# Designing a minibinder for a glutaredoxin domain-containing protein

The target is a glutaredoxin domain-containing protein from Hymenostomatida.

Target sequence: MQNSIKRVKIYGAEWCPYCVSAKKLFTNLEIDFDYIDVDQHQNEKDQIQKQYNWDTVPMIFIDGKFEGGFSDVSAKLRSGKINFDI

Starting binder: SNLSPREIRALDRLWEAVLNFALKSNSARRILAIIKAFQRADAAEDSDEPLRELRRLAARNAEEMKDVDPEVAEALREIVRSSDEAIEAHRERQ

Structure prediction before any mutation:
Amino acid sequence: MQNSIKRVKIYGAEWCPYCVSAKKLFTNLEIDFDYIDVDQHQNEKDQIQKQYNWDTVPMIFIDGKFEGGFSDVSAKLRSGKINFDI
Amino acid sequence: SNLSPREIRALDRLWEAVLNFALKSNSARRILAIIKAFQRADAAEDSDEPLRELRRLAARNAEEMKDVDPEVAEALREIVRSSDEAIEAHRERQ
Repeated sequence: MQNSIKRVKIYGAEWCPYCVSAKKLFTNLEIDFDYIDVDQHQNEKDQIQKQYNWDTVPMIFIDGKFEGGFSDVSAKLRSGKINFDI
Repeated sequence: SNLSPREIRALDRLWEAVLNFALKSNSARRILAIIKAFQRADAAEDSDEPLRELRRLAARNAEEMKDVDPEVAEALREIVRSSDEAIEAHRERQ
């Protein structure tokens, strides 16, 4: 059994266009990610949204740190605040 | 640092390419690396080494992109020209 730790975790929904955009961004950058469907994990979604006072999807974690939604992560990648040593 | 309007447009086009869903294998990673090289060169004050590295990456990728995405190739050529101007300005200060 192969276990891998992925640096990126995306909580999202298939009905959500920004969630689709987030998956495509990391796919384009060839960065592996876990995708958690919030409709199948509603308790975990609610816990995260309460913990971070957050009310939208996607919710993106990088190296275990909550980094925000698609626009937040896009801006951080572009500015270099988030850096993947690829 | 204050970027010129031409530098801003070039970086915007490169970032749009990173987000483009039709990118070929590894192109988005290489374009992001050039954006980061630009940021390093823009932050450097004491050496033109980051400018020379940026120029090298931009020139190589402009040639590789010319048939893939001509607008990205042109943005990369603008970065080459901007880098050359900055390298010359640095040398004139020495």

All structures and binding effects described here are computed, not measured.

## 1. W15F+N26D

Q: What does W15F+N26D do to the starting binder?

A: It is predicted to be strongly deleterious. Trp15, in binder helix 1, lies against target Ser74 and Arg78, while loop residue Asn26 makes a backbone hydrogen bond with target Glu30. The variant has no reliable placement. A smaller ring or a negative charge near Glu30 could be responsible.

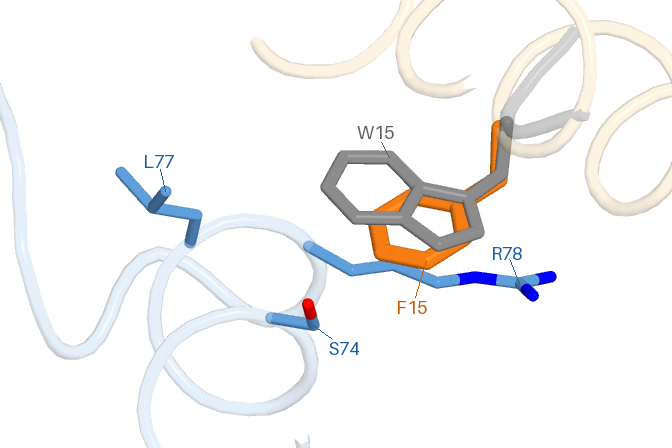
W15F near target Ser74, Leu77 and Arg78, with the old side chain gray, the new one orange and target residues blue. The close-ups each come from a single predicted structure, whose polar contacts are dashed; only those that persist from model to model count as bonds in the text.

## 2. V18F+N20R

Q: How does V18F+N20R fare in helix 1?

A: The pair is predicted to be deleterious. Both original residues make backbone hydrogen bonds with target Asn28. Larger side chains might hinder that close approach, but the variant's position is too uncertain to tell.

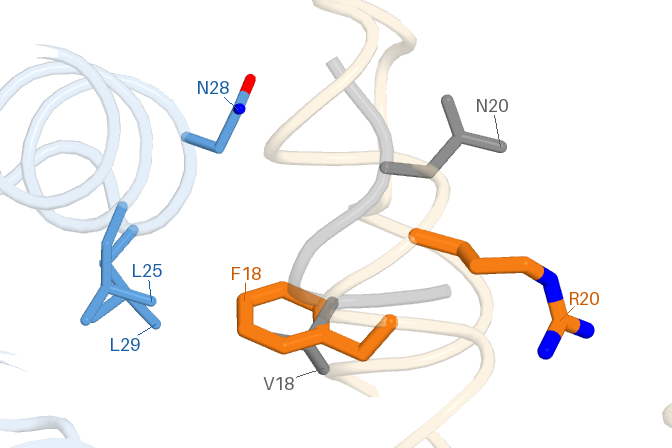
V18F+N20R near target Leu25, Asn28 and Leu29.

## 3. L23E

Q: What happens with L23E, also in helix 1?

A: A strongly deleterious effect is predicted. Leu23 only grazes target Asn28, yet glutamate leaves no dependable binding arrangement. That faint contact does not explain so large a loss.

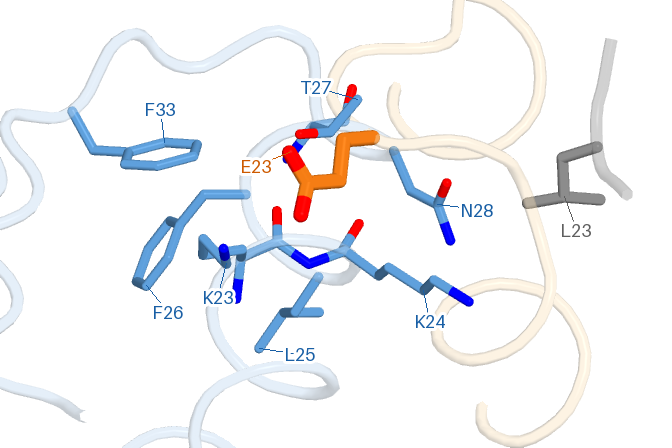
L23E near target Lys24, Leu25 and Asn28.

## 4. D12M+I35G

Q: What is the effect of D12M+I35G?

A: It is predicted to be highly deleterious, and the complex becomes uncertain. Asp12 in helix 1 forms a salt bridge with target Arg78, which Ile35 in helix 2 brushes. Methionine cannot pair charges and glycine tends to weaken helices, so either may contribute.

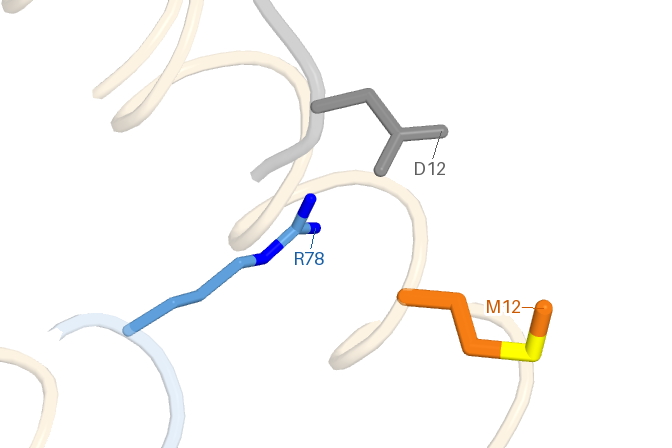
D12M near target Arg78.

## 5. L19F

Q: How does L19F in helix 1 compare?

A: It is predicted to be neutral. Leu19 rests on target Leu25, and phenylalanine also reaches Ser74, Leu77 and Arg78. Contacts shift elsewhere too, including loss of the hydrogen bond from binder Val18 to target Asn28. Gains and losses may cancel, and Leu19 stays.

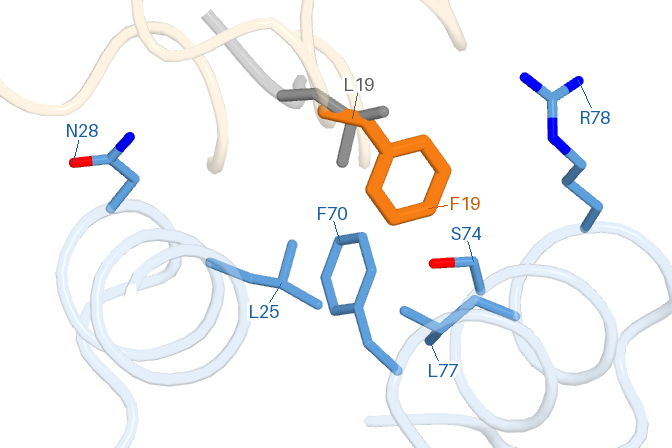
L19F near target Leu25, Ser74, Leu77 and Arg78.

## 6. Q39R

Q: What about Q39R in helix 2?

A: The replacement is predicted to be deleterious. Gln39 hydrogen-bonds to the backbone of target Arg78 and touches Ser79. With arginine, the binder cannot be placed with confidence, perhaps because positive charges now lie close together.

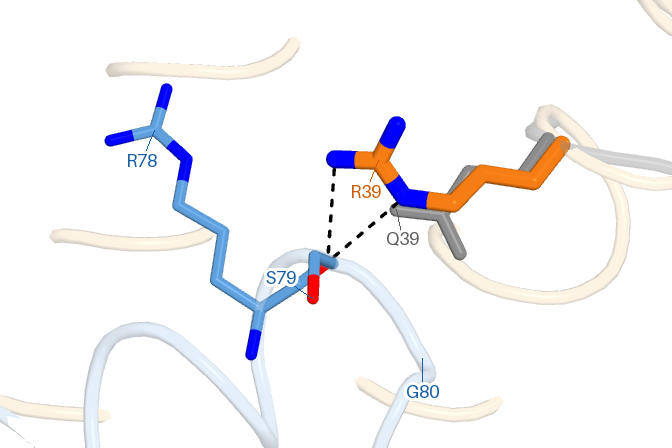
Q39R near target Arg78, Ser79 and Gly80.

## 7. V18L+A28I

Q: What follows from V18L+A28I?

A: The prediction is deleterious. Val18 in helix 1 makes a backbone hydrogen bond with target Asn28, and Ala28 in helix 2 sits against the same residue. Added bulk could crowd this spot, though the resulting arrangement is unclear.

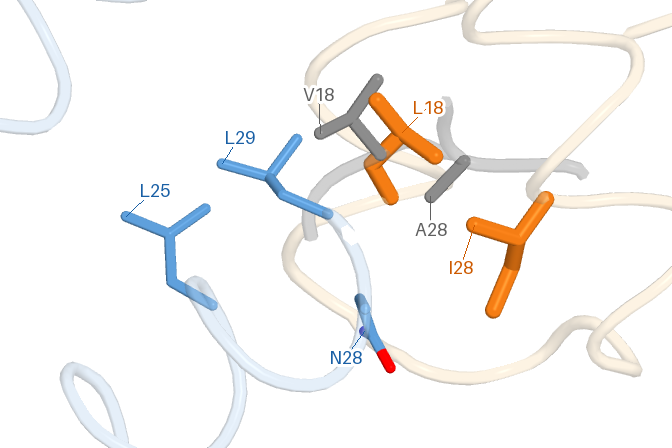
V18L+A28I near target Leu25, Asn28 and Leu29.

## 8. F21Y+K36W

Q: How does the binder respond to F21Y+K36W?

A: This pair is predicted to be strongly beneficial and becomes the working design. In helix 1, Phe21 leans on target Lys24, whereas Tyr21 makes a backbone hydrogen bond with Asn28.

In helix 2, Lys36 hydrogen-bonds to target Asn83. Trp36 instead bonds to the Leu77 backbone and covers Gly80, Asn83 and Ile86. Tryptophan offers both a broad ring and a hydrogen-bond donor, which may suit this partly polar patch.

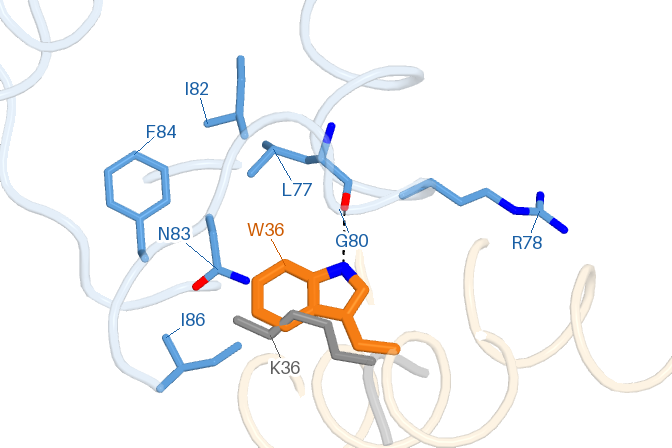
K36W near target Leu77, Gly80, Asn83 and Ile86.

## 9. W36K

Q: What if W36K restores the lysine while Tyr21 stays?

A: The reversal is predicted to be strongly deleterious. Without Trp36 against the target patch from Leu77 to Ile86, no clear placement emerges. Tyr21 alone therefore does not sustain the predicted gain.

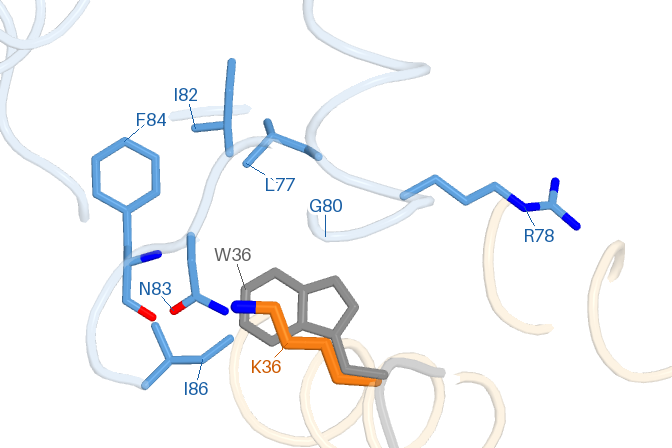
W36K near target Leu77, Gly80, Asn83 and Ile86.

## 10. R29H

Q: What does R29H do in helix 2?

A: It is predicted to be markedly deleterious. Arg29 hydrogen-bonds to the backbones of target Leu29 and Asp85 and lies along Leu29, Glu30 and Ile86. Histidine keeps only the packing with Leu29 and Ile86. Being shorter and mostly uncharged, it probably fits this acidic neighborhood less well.

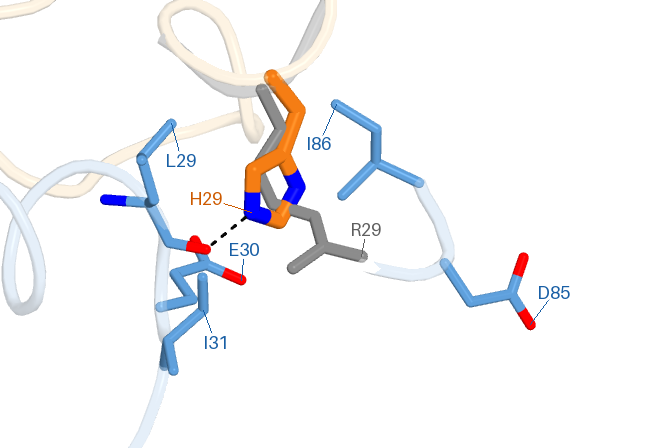
R29H near target Leu29, Glu30, Asp85 and Ile86.

## 11. W36K+D42E

Q: How does W36K+D42E perform in helix 2?

A: Its predicted effect is strongly deleterious, with no trustworthy placement. Trp36's packing and hydrogen bond are given up, while Asp42 has no stable target partner at this stage. W36K alone behaves similarly, so this says little about glutamate.

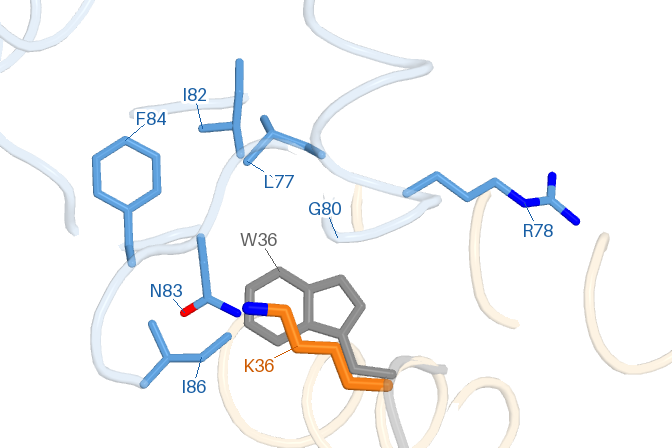
W36K near target Leu77, Gly80, Asn83 and Ile86.

## 12. V68K

Q: What comes of V68K in helix 3?

A: It is predicted to be highly beneficial, giving a new working design. Neither valine nor lysine holds a contact with the target, yet the binder shifts.

Binder Trp15 now hydrogen-bonds to target Ser74 and packs against Leu77, and binder Leu19 meets target Phe70. Binder Val18 and Leu19 lose their backbone hydrogen bonds with Asn28. The effect appears indirect, and the contacts do not reveal how lysine causes it.

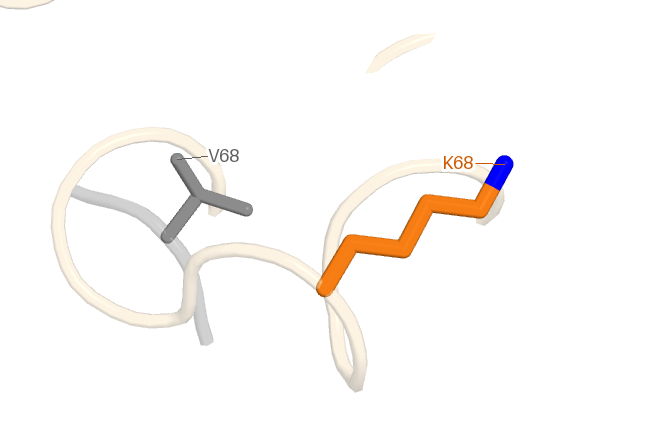
V68K, with no target residue close enough to draw.

## 13. L23Q+A28L

Q: Where does L23Q+A28L leave the working design?

A: The variant is predicted to be deleterious. Leu23 in helix 1 now packs against target Ser21, Lys24 and Leu25. Glutamine adds a hydrogen bond to Ser21 but loses Leu25.

In helix 2, leucine at 28 reaches target Ile86 but lacks alanine's backbone-to-backbone hydrogen bond with Asn28. Binder Ile31 and Leu32 also lose their packing on target Leu29, so reduced hydrophobic contact may outweigh the gains.

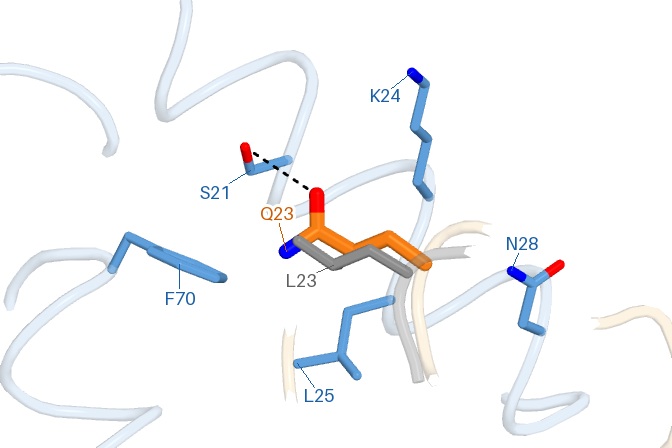
L23Q near target Ser21, Lys24, Leu25 and Asn28.

## 14. A28K+L32E

Q: What is the result of A28K+L32E in helix 2?

A: Together they are predicted to be neutral and are not kept. Lys28 trades alanine's hydrogen bond with target Asn28 for one to the Leu29 backbone, still touching Leu29 and Glu30. Leu32 nestles against target Leu29, Phe84 and Ile86, whereas glutamate only skims Leu29 and Phe84. Lysine near acidic Glu30 might offset the lost packing.

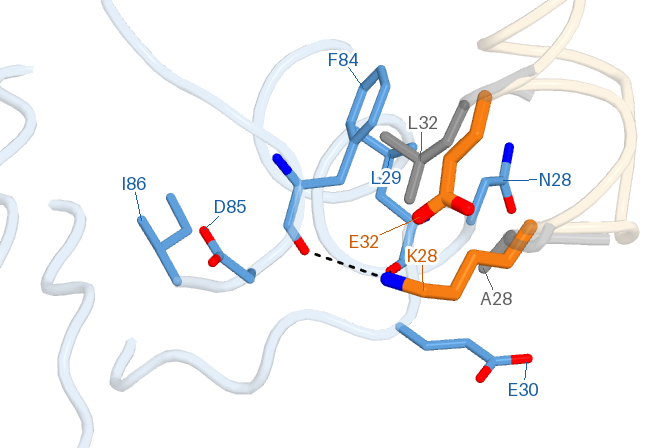
A28K+L32E near target Asn28, Leu29, Glu30, Phe84 and Ile86.

## 15. L19Q+D42F

Q: How does L19Q+D42F turn out?

A: A strongly deleterious outcome is predicted. In helix 1, Gln19 exchanges leucine's packing on target Phe70 for a backbone hydrogen bond with Asn28. In helix 2, Asp42 now forms a salt bridge with target Arg78, while phenylalanine finds no lasting partner. The binder moves, and either loss could matter.

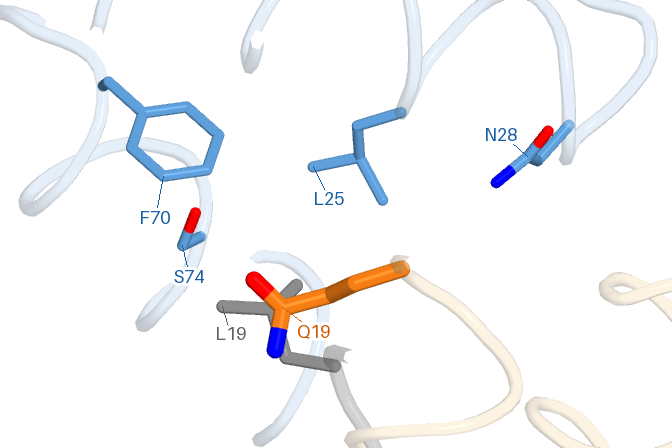
L19Q near target Leu25, Asn28, Phe70 and Ser74.

## 16. D42N

Q: What does D42N do by itself?

A: It is predicted to be strongly deleterious. Asparagine resembles aspartate in size but is uncharged, and the salt bridge with target Arg78 disappears. The binder shifts, and its Trp15 loses the hydrogen bond to target Ser74. The charge apparently helps hold this arrangement.

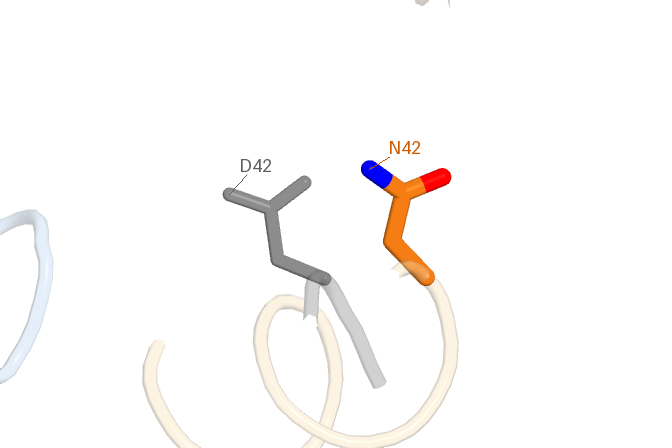
D42N, with no target residue close enough to draw.

## 17. A28G

Q: What is the effect of A28G in helix 2?

A: Glycine is predicted to be highly deleterious. Ala28 bonds backbone to backbone with target Asn28 and packs on Leu29 and Glu30, while glycine hardly reaches Asn28 and Leu29. The binder moves, separating its Leu19 from target Phe70. Alanine's methyl group may supply both packing and helix stability.

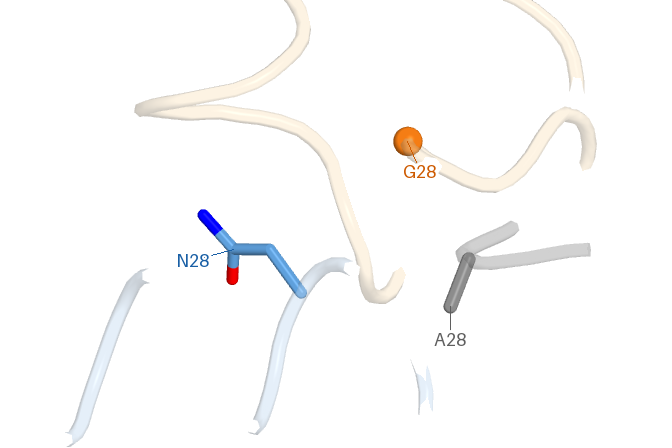
A28G near target Asn28.

## 18. D12F+S25G

Q: How does D12F+S25G fare?

A: The pair is predicted to be strongly deleterious. Phe12 in helix 1 loses aspartate's salt bridge with target Arg78. In the loop, Gly25 loses serine's backbone hydrogen bond with target Asn28. The binder shifts again, and the replacements' separate effects are unknown.

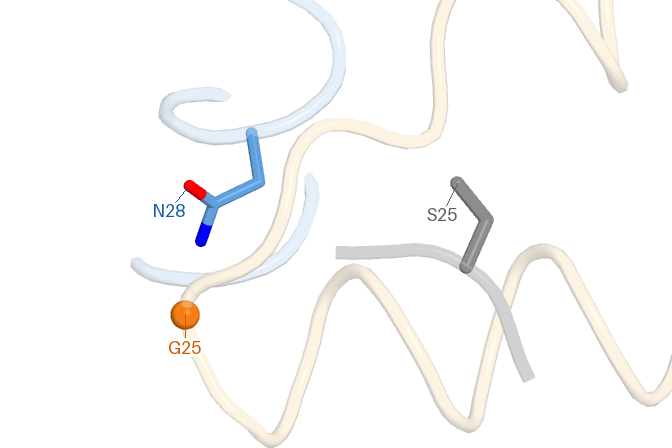
S25G near target Asn28.

## What this target wants from a binder

The best design carries F21Y+K36W+V68K. It is predicted to bind far better than the starting binder, with a confidently modelled interface.

Final sequence: SNLSPREIRALDRLWEAVLNYALKSNSARRILAIIWAFQRADAAEDSDEPLRELRRLAARNAEEMKDKDPEVAEALREIVRSSDEAIEAHRERQ

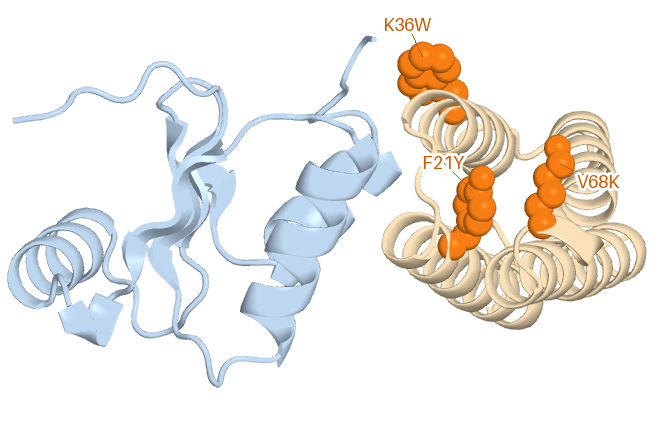
The final complex, with the target pale blue, the binder pale orange and side chains that differ from the start as orange spheres.

The predictions favor acidic binder residues at 12 and 42, paired with target Arg78, with the clearest evidence for Asp42. Nearby, binder Gln39 hydrogen-bonds to target Asn83 and the Leu77 backbone. Target Asn28 is a hub for backbone hydrogen bonds involving binder Ala22, Leu23, Ser25 and Ala28.

Hydrophobic side chains carry the rest. Binder Trp15, Ile35 and Phe38 cover target Leu77 and Arg78, Leu19 meets Phe70, Leu23 meets Leu25, and Ile31 and Leu32 meet Leu29. Phenylalanine at 19 is tolerated in the starting design.

The predictions also favor binder Lys68, away from the interface, along with Trp36 and Arg29. Those last two matter before the binder shifts, although neither is among the final steady contacts. They disfavor removing the charge at 42, glycine at 28, glutamate at 23, histidine at 29, lysine at 36 and arginine at 39.